Researcher: The target is a death-on-curing family protein from Spirochaetota: MRRISVGQVLLIHKYLIEVSGGVDGIRDYRLLDSAVQAPFQTFDGEDLYPGSMRKAAALCFGLIQNHPFIDGNKRIGVHVLDVFLQINGIHLQYSDEALVELGFSVADGMWGFAEILAWISRHTSDAAL

The starting nanobody, numbered sequentially along its chain, is: QWQLVESGGGLVQAGGSLRLSCTASGFLISSNSMGWYRQTAGNEREWVALITLDGATFYADSVKGRFTISRDNAKNTVYLQMNSLKPEDTAVYYCTAIKYDGDDFSAIKYWGQGTPVTVSS

Co-folded model of the target and the binder:
Amino acid sequence: MRRISVGQVLLIHKYLIEVSGGVDGIRDYRLLDSAVQAPFQTFDGEDLYPGSMRKAAALCFGLIQNHPFIDGNKRIGVHVLDVFLQINGIHLQYSDEALVELGFSVADGMWGFAEILAWISRHTSDAAL
Amino acid sequence: QWQLVESGGGLVQAGGSLRLSCTASGFLISSNSMGWYRQTAGNEREWVALITLDGATFYADSVKGRFTISRDNAKNTVYLQMNSLKPEDTAVYYCTAIKYDGDDFSAIKYWGQGTPVTVSS
């Protein structure tokens, strides 16, 4: 399974801020590192988040909820989810507005891990109509 | 000018049913997330139900199994079917539309004027 590094998240975030605006900068590097690393944690030798879809959901949730950047936390969460799935062979199909809905719903506390995972399932190429 | 007009509210006895309607003008409900909120006197508006852009439905715990949100894109209308009504469901019910903008990564919520529902014991 291909992973995404903190350095790669930082590059994506910088690009997102450059094209969409906002203040560039990290609010809390430890919270950033935690959000990036947590999906790959194991307990008793078992993945806490088995498979690419669960790990992508955990990345999205952690990046949005940990709020590691000054701006762009919703954007980075949903885009890192998409990039992580793509590099692991899972292709999403969604409107730009559906991706924004994902970001706001997680940030508002309406959607947690299970709802993000369901969103991924509804927007895979096999499930999309 | 985006407008949302609710109808179908009224007085009903506990255990009864009502169907609220929300007709949109100035935009297509098929291109927006649609929802229902309710408000009792002296309290903040409480989320009740949501239908997402892709048609998934979500409900507040207090109404799960009793309320159903749906839409008819041809009529540009969203419905809230309310069954097994309780006195606690007495409120003004507001229809909402949420416009998500992919270019700006933003969300704007639009509100109807509300329709009163009274559930008597």
């Amino acid at each position: 399974m291909r992973r995404i590094s903190v350095g790669q998240v930082l590059l994506i975030h910088k690009y997102l801020i450059e094209v969409s605006g906002g203040v560039d900068g990290i609010r809390d590097y430890r919270l950033l590192d935690s959000a990036v690393q947590a999906p790959f944690q194991t307990f008793d030798g078992e993945d806490l988040y088995p498979g690419s879809m669960r790990k992508a959901a955990a990345l999205c949730f952690g990046l949005i909820q940990n709020h590691p950047f000054i701006d762009g936390n919703k954007r980075i969460g949903v885009h890192v989810l998409d990039v992580f799935l793509q590099i692991n062979g899972i292709h999403l199909q969604y409107s730009d507005e559906a991706l924004v809905e994902l970001g706001f719903s997680v940030a508002d506390g309406m959607w947690g891990f299970a709802e993000i995972l369901a969103w991924i399932s509804r927007h895979t190429s096999d499930a999309a109509l | 000018q985006w407008q949302l007009v609710e109808s179908g509210g009224g007085l009903v006895q506990a255990g009864g049913s009502l169907r609220l309607s929300c007709t949109a003008s100035g935009f297509l409900i098929s291109s927006n997330s649609m929802g229902w909120y309710r408000q009792t006197a002296g309290n903040e508006r409480e989320w009740v139900a949501l239908i997402t852009l892709d048609g998934a439905t979500f409900y507040a715990d207090s109404v799960k199994g009793r309320f159903t949100i749906s839409r008819d894109n041809a009529k540009n209308t969203v419905y809230l079917q309310m069954n097994s009504l309780k006195p606690e469901d007495t409120a003004v019910y507001y229809c909402t539309a949420i416009k998500y903008d992919g270019d700006d990564f933003s969300a704007i919520k639009y509100w109807g004027q509300g329709t009163p529902v009274t559930v008597s014991s």

How does it sit?

Modeller: All structures here, and all verdicts on binding, are computed rather than measured. The binder's CDR3 lies against helical target residues including Lys74, Arg75, Val100 and Phe104. CDR2 covers target Glu101, Trp111 and Arg122. Ser33 in CDR1 hydrogen-bonds to target Glu101, and framework Trp47 rests on target Met110.

Researcher: What does glutamine in place of Asp54 do in CDR2?

Modeller: Asp54 forms a salt bridge with target Arg122, touches His123 and sits near the like-charged Glu101. The predicted effect is negative. No reliable pose emerges, but a neutral amide presumably forfeits the charge pairing.

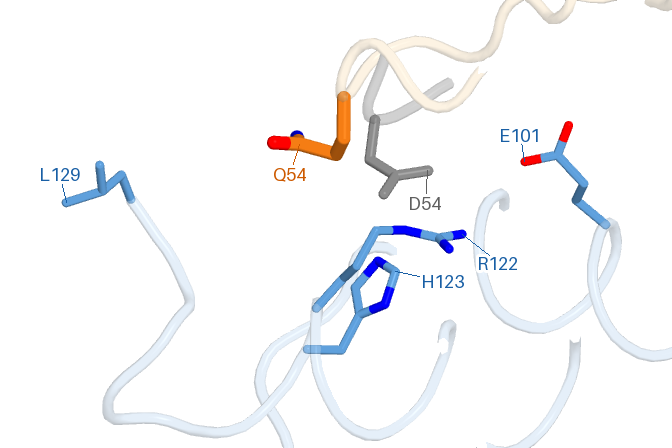
Glutamine (orange) in place of Asp54 (gray), overlaid on the earlier pose, with target Glu101, Arg122 and His123 (blue). Here and below, any dashes link polar atoms that lie close in one sampled model; some don't hold up in repeat predictions, and the text doesn't count them.

Researcher: And asparagine in place of its neighbour Leu53?

Modeller: Leu53 lies against target Glu97 and Glu101, its backbone hydrogen-bonding to the latter. Predicted affinity decreases. The placement is uncertain; leucine may cover the glutamates' carbon stems better than a polar group can.

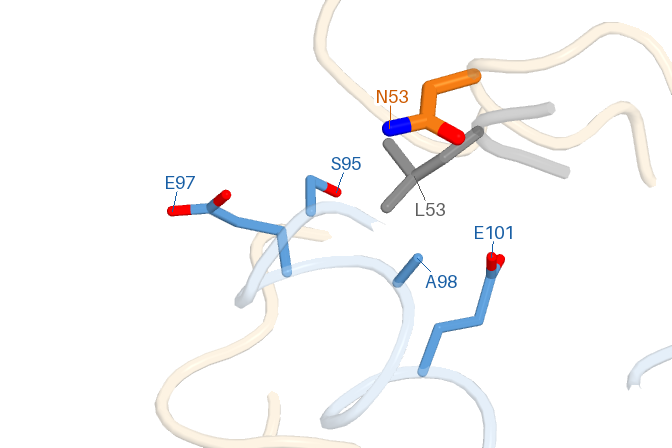
Asparagine in place of Leu53, overlaid near target Glu97 and Glu101.

Researcher: What about proline in place of Gly102, in CDR3?

Modeller: Gly102 only grazes target Asp96, Glu97 and Val100. Predicted affinity increases greatly, making this the working design. Proline settles against Asp96 and Glu97, probably filling space and restraining a flexible loop.

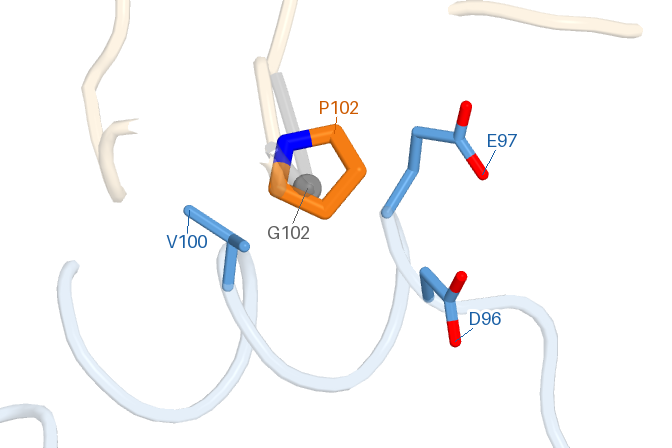
Proline in place of Gly102, with target Asp96, Glu97 and Val100.

Researcher: Leucine in place of Phe105, in the same loop?

Modeller: The ring contacts target Lys74, Arg75, Val78, Val100 and Phe104. This variant is predicted to bind far worse. It has no dependable pose, though leucine plausibly lacks the broad, flat surface this site suits.

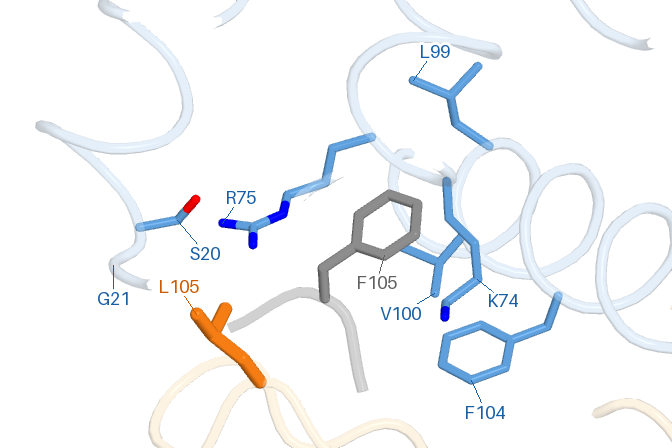
Leucine in place of Phe105, overlaid near target Lys74, Arg75 and Val100.

Researcher: Suppose the binder takes histidine in place of Asp54 and leucine in place of Ser106?

Modeller: Asp54 pairs with target Arg122, while Ser106 in CDR3 skims target Val100 and Phe104. The predicted effect is strongly negative. Losing the salt bridge may contribute, but the geometry is unresolved and the swaps cannot be separated.

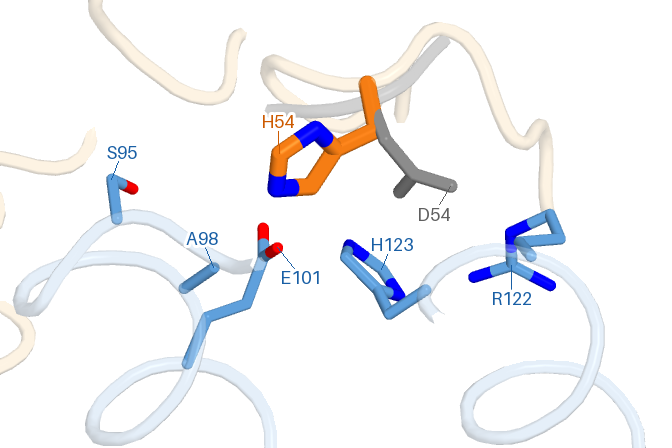
Histidine in place of Asp54, overlaid near target Glu101, Arg122 and His123.

Researcher: How about leucine in place of Asp54 with glycine in place of Phe58, both in CDR2?

Modeller: Asp54 holds target Arg122, and Phe58 leans on target Trp111 and Glu115. Predicted affinity decreases sharply. With no trustworthy pose, lost charge, lost ring contact or both could be responsible.

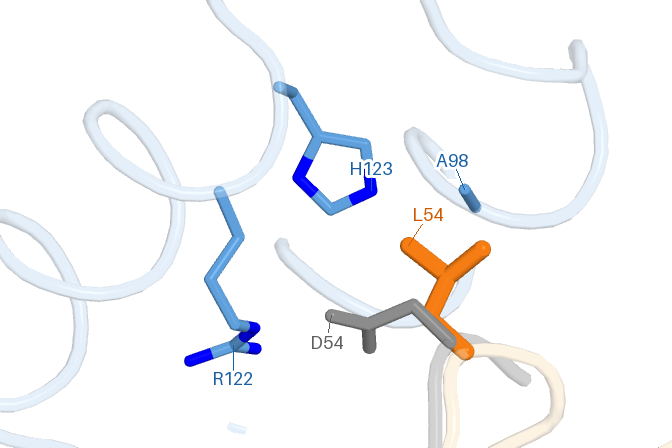
Leucine in place of Asp54, overlaid near target Arg122 and His123.

Researcher: And arginine in place of the binder's Asp54?

Modeller: That reverses the charge facing target Arg122. The design is predicted to bind much worse. Its arrangement is unclear, but repulsion between the arginines is a reasonable inference.

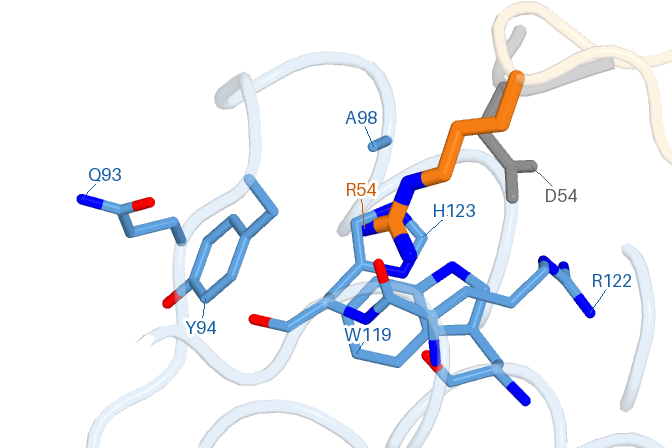
Arginine in place of Asp54, overlaid near target Trp119, Arg122 and His123.

Researcher: What if CDR2 has tyrosine in place of Thr52 and threonine in place of Asp54?

Modeller: Thr52 touches target Glu101 and Trp111, near Asp54's bridge to target Arg122. This step has a large negative predicted effect. No pose is convincing; tyrosine might crowd the site, and threonine carries no charge.

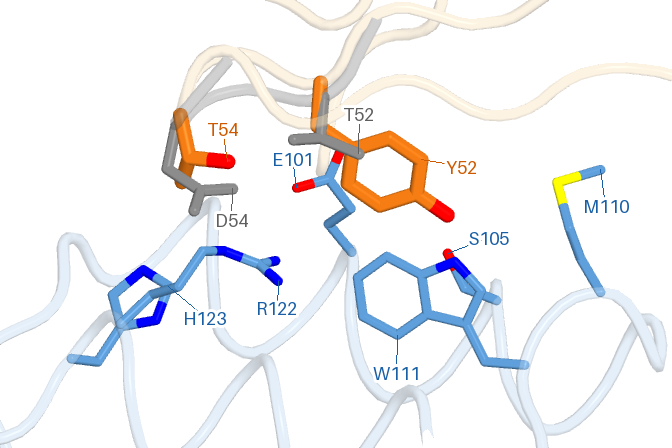
Tyrosine in place of Thr52 and threonine in place of Asp54, overlaid near target Glu101, Trp111 and Arg122.

Researcher: Alanine in place of the binder's Asp54, alone?

Modeller: That removes the carboxylate beside target Arg122 and His123. Predicted affinity decreases steeply. The pose is uncertain, but since alanine is small, missing charge seems a likelier cause than crowding.

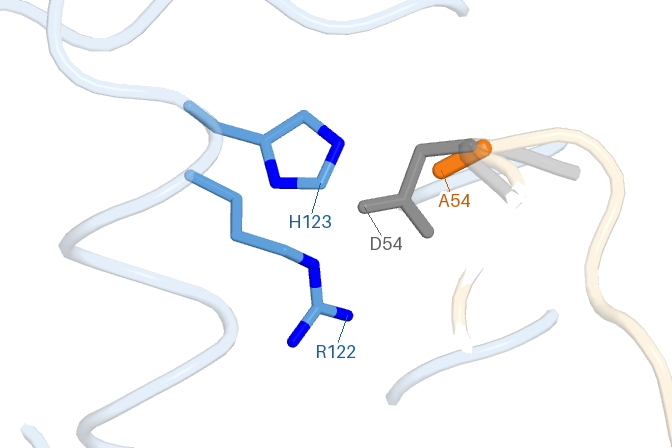
Alanine in place of Asp54, overlaid near target Arg122 and His123.

Researcher: And alanine in place of the binder's Thr52?

Modeller: Threonine sits against target Glu101 and Trp111. The predicted effect is strongly positive, and the swap joins the working design. Alanine keeps only the Trp111 contact. Binder Leu50 now reaches Trp111 too, binder Lys109 forms a salt bridge with target Asp108, and binder Asp54 is no longer close to Glu101. A smaller side chain probably lets the nanobody seat more comfortably.

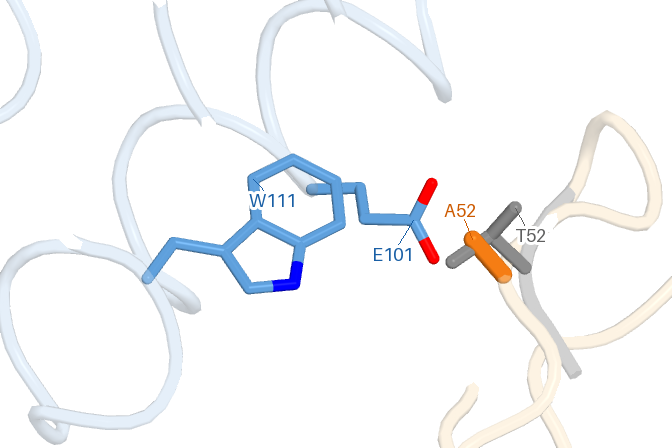
Alanine in place of Thr52, with target Glu101 and Trp111.

Researcher: What does methionine in place of Phe105 do in CDR3?

Modeller: Phenylalanine meets target Lys74, Arg75, Val78, Val100 and Phe104. The variant is predicted to bind far worse. Methionine retains all but Phe104, and binder Ala52 leaves target Trp111, although other CDR3 residues gain contacts. A flexible chain seems a poor substitute for a rigid ring.

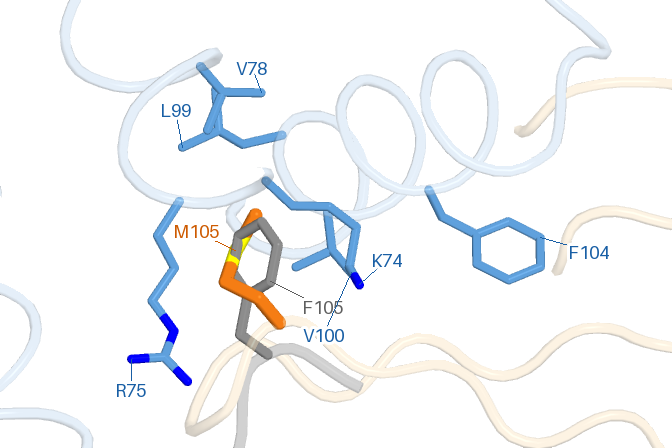
Methionine in place of Phe105, with target Lys74, Arg75, Val78 and Phe104.

Researcher: Isoleucine in place of the binder's Ala52, plus alanine in place of Pro102?

Modeller: Ala52 touches target Trp111; Pro102 touches target Asp96 and Glu97. Predicted affinity decreases greatly. Without a reliable pose, renewed bulk in CDR2 and reduced contact in CDR3 both remain possible causes.

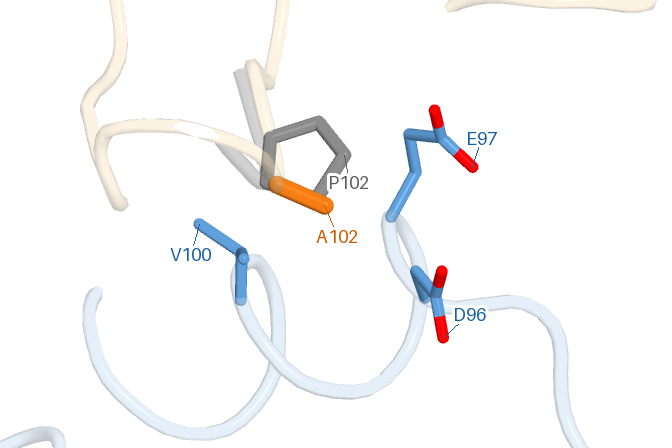
Alanine in place of Pro102, with target Asp96, Glu97 and Val100.

Researcher: How about glutamate in place of Ser106 and glycine in place of Ala107, in CDR3?

Modeller: Ser106 brushes target Val100 and Phe104, and Ala107 rests on that same ring. Predicted affinity increases, so both swaps enter the working design. Glu106 forms a salt bridge with target Lys74, while Gly107 hardly reaches Phe104. Binder Ile98 gains contact with Phe104 as binder Phe105 loses it. The charge pair plausibly helps, though this step isolates neither swap.

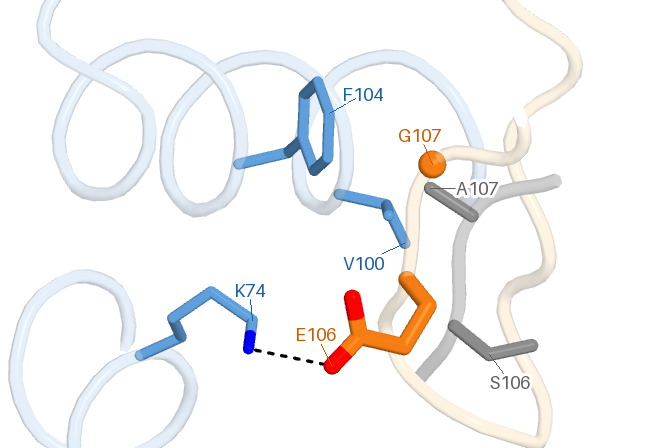
Glutamate in place of Ser106 and glycine in place of Ala107, with target Lys74, Val100 and Phe104.

Researcher: Then tyrosine in place of that Glu106?

Modeller: Glutamate pairs with target Lys74. The predicted effect is negative. Tyrosine loses the bridge and only skims target Val100 and Phe104, suggesting that charge matters more than bulk here.

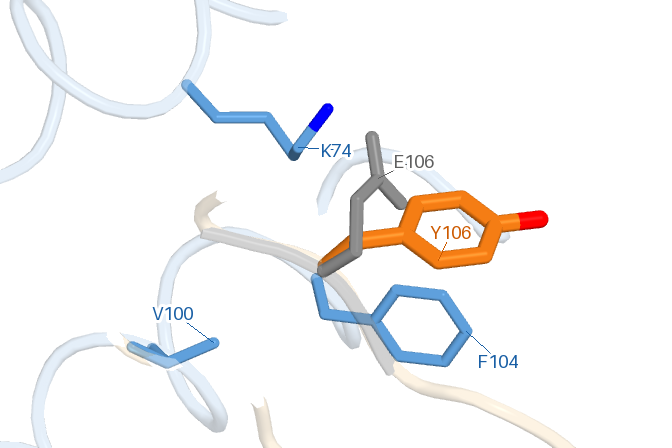
Tyrosine in place of Glu106, with target Lys74, Val100 and Phe104.

Researcher: Suppose the binder takes serine in place of Phe58 and valine in place of Pro102?

Modeller: Phe58 contacts target Trp111 and Glu115; Pro102 by now meets target Asp96, Glu97 and Val100. This combination is predicted to bind better and becomes the working design. Ser58 hydrogen-bonds to Trp111, Val102 keeps Asp96 and Glu97, and framework Tyr37 gains a hydrogen bond to target Asp108. The new bonds may outweigh the lost packing, but neither swap can take sole credit.

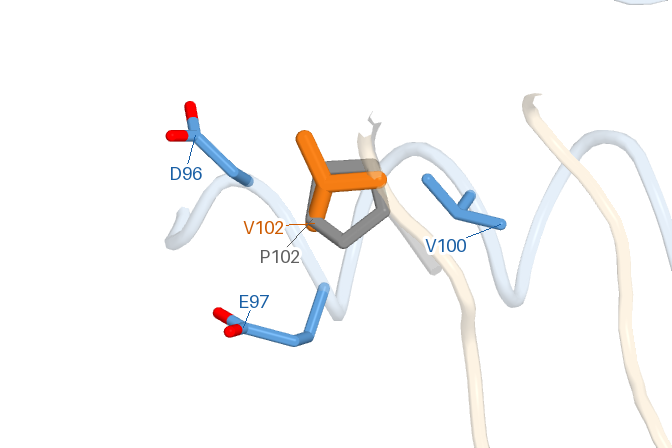
Valine in place of Pro102, with target Asp96, Glu97 and Val100.

Researcher: What about tyrosine in place of the binder's Phe105?

Modeller: That ring now sits among target Lys74, Arg75, Val78, Leu99 and Val100. Predicted affinity decreases. Tyrosine hydrogen-bonds to target His79 but loses Val78 and Leu99, and binder Asp103 loses its backbone hydrogen bond to Arg75. Accommodating the hydroxyl probably shifts the ring off its nonpolar seat.

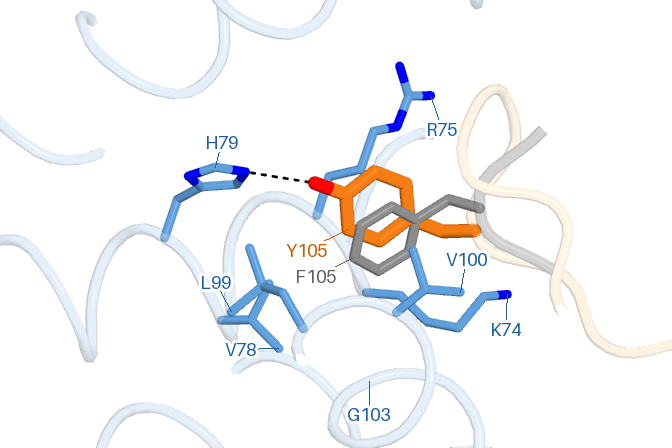
Tyrosine in place of Phe105, with target Arg75, Val78, His79 and Leu99.

Researcher: Asparagine in place of Ile98, in CDR3?

Modeller: Ile98 lies against target Phe104 and Met110. The variant is predicted to bind worse. Asparagine keeps only Phe104, which binder Lys109 stops touching. An amide likely suits this hydrophobic patch less well.

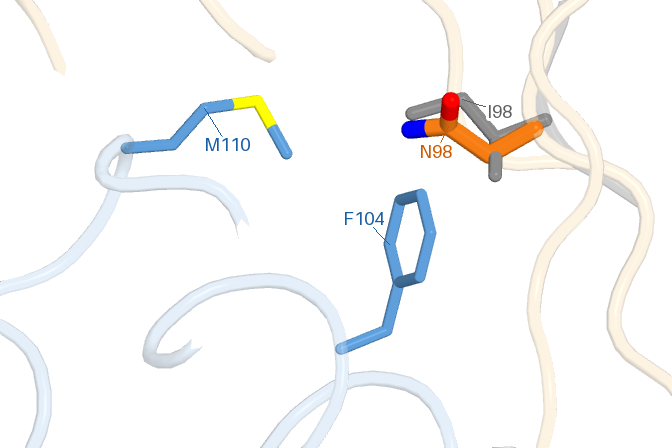
Asparagine in place of Ile98, with target Phe104 and Met110.

Researcher: And isoleucine in place of the binder's Gly107?

Modeller: Glycine makes only glancing contact with target Phe104. The predicted effect is strongly negative. Isoleucine presses on that ring and some other contacts form, but binder Ile98 and Tyr100 lose Phe104, and binder Tyr37 loses its bond to target Asp108. The bulk seems to displace its neighbours.

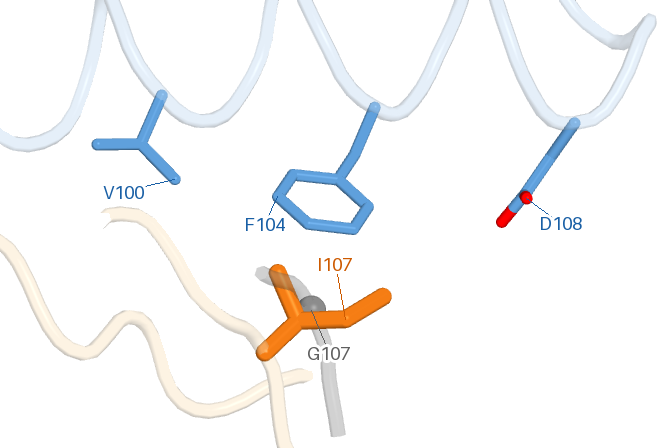
Isoleucine in place of Gly107, with target Val100, Phe104 and Asp108.

Researcher: Which design ranks highest overall?

Modeller: The one carrying Ala52, Ser58, Val102, Glu106 and Gly107, which has a confidently modelled interface and is predicted to bind far better than the start: QWQLVESGGGLVQAGGSLRLSCTASGFLISSNSMGWYRQTAGNEREWVALIALDGATSYADSVKGRFTISRDNAKNTVYLQMNSLKPEDTAVYYCTAIKYDVDDFEGIKYWGQGTPVTVSS

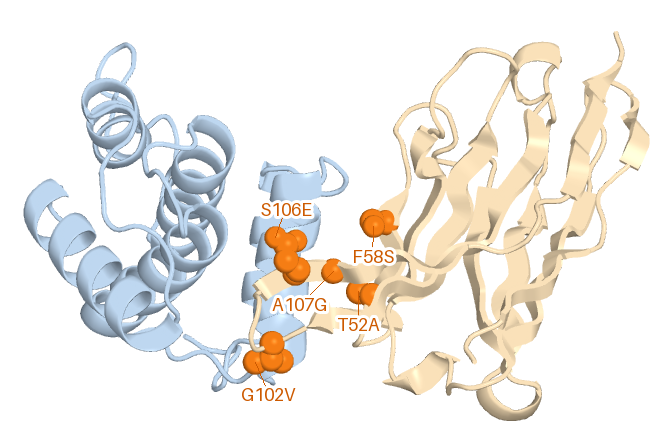
The whole final complex, with the target pale blue, the binder pale orange and side chains differing from the start as orange spheres.

Researcher: What does this target want from a binder?

Modeller: The predictions favor nonpolar anchors: binder Phe105 against target Val78, Leu99 and Val100, Ile98 against target Phe104 and Met110, and Leu53 across target Glu97 and Glu101. They also favor acidic side chains at binder positions 54 and 106, facing target Arg122 and Lys74. Binder positions 52 and 107 do best small, while 102 suits proline or valine, the latter seen only alongside Ser58. They disfavor removing either acidic charge, adding bulk at 52 or 107, putting asparagine at 53 or 98, and exchanging Phe105 even for leucine, methionine or tyrosine.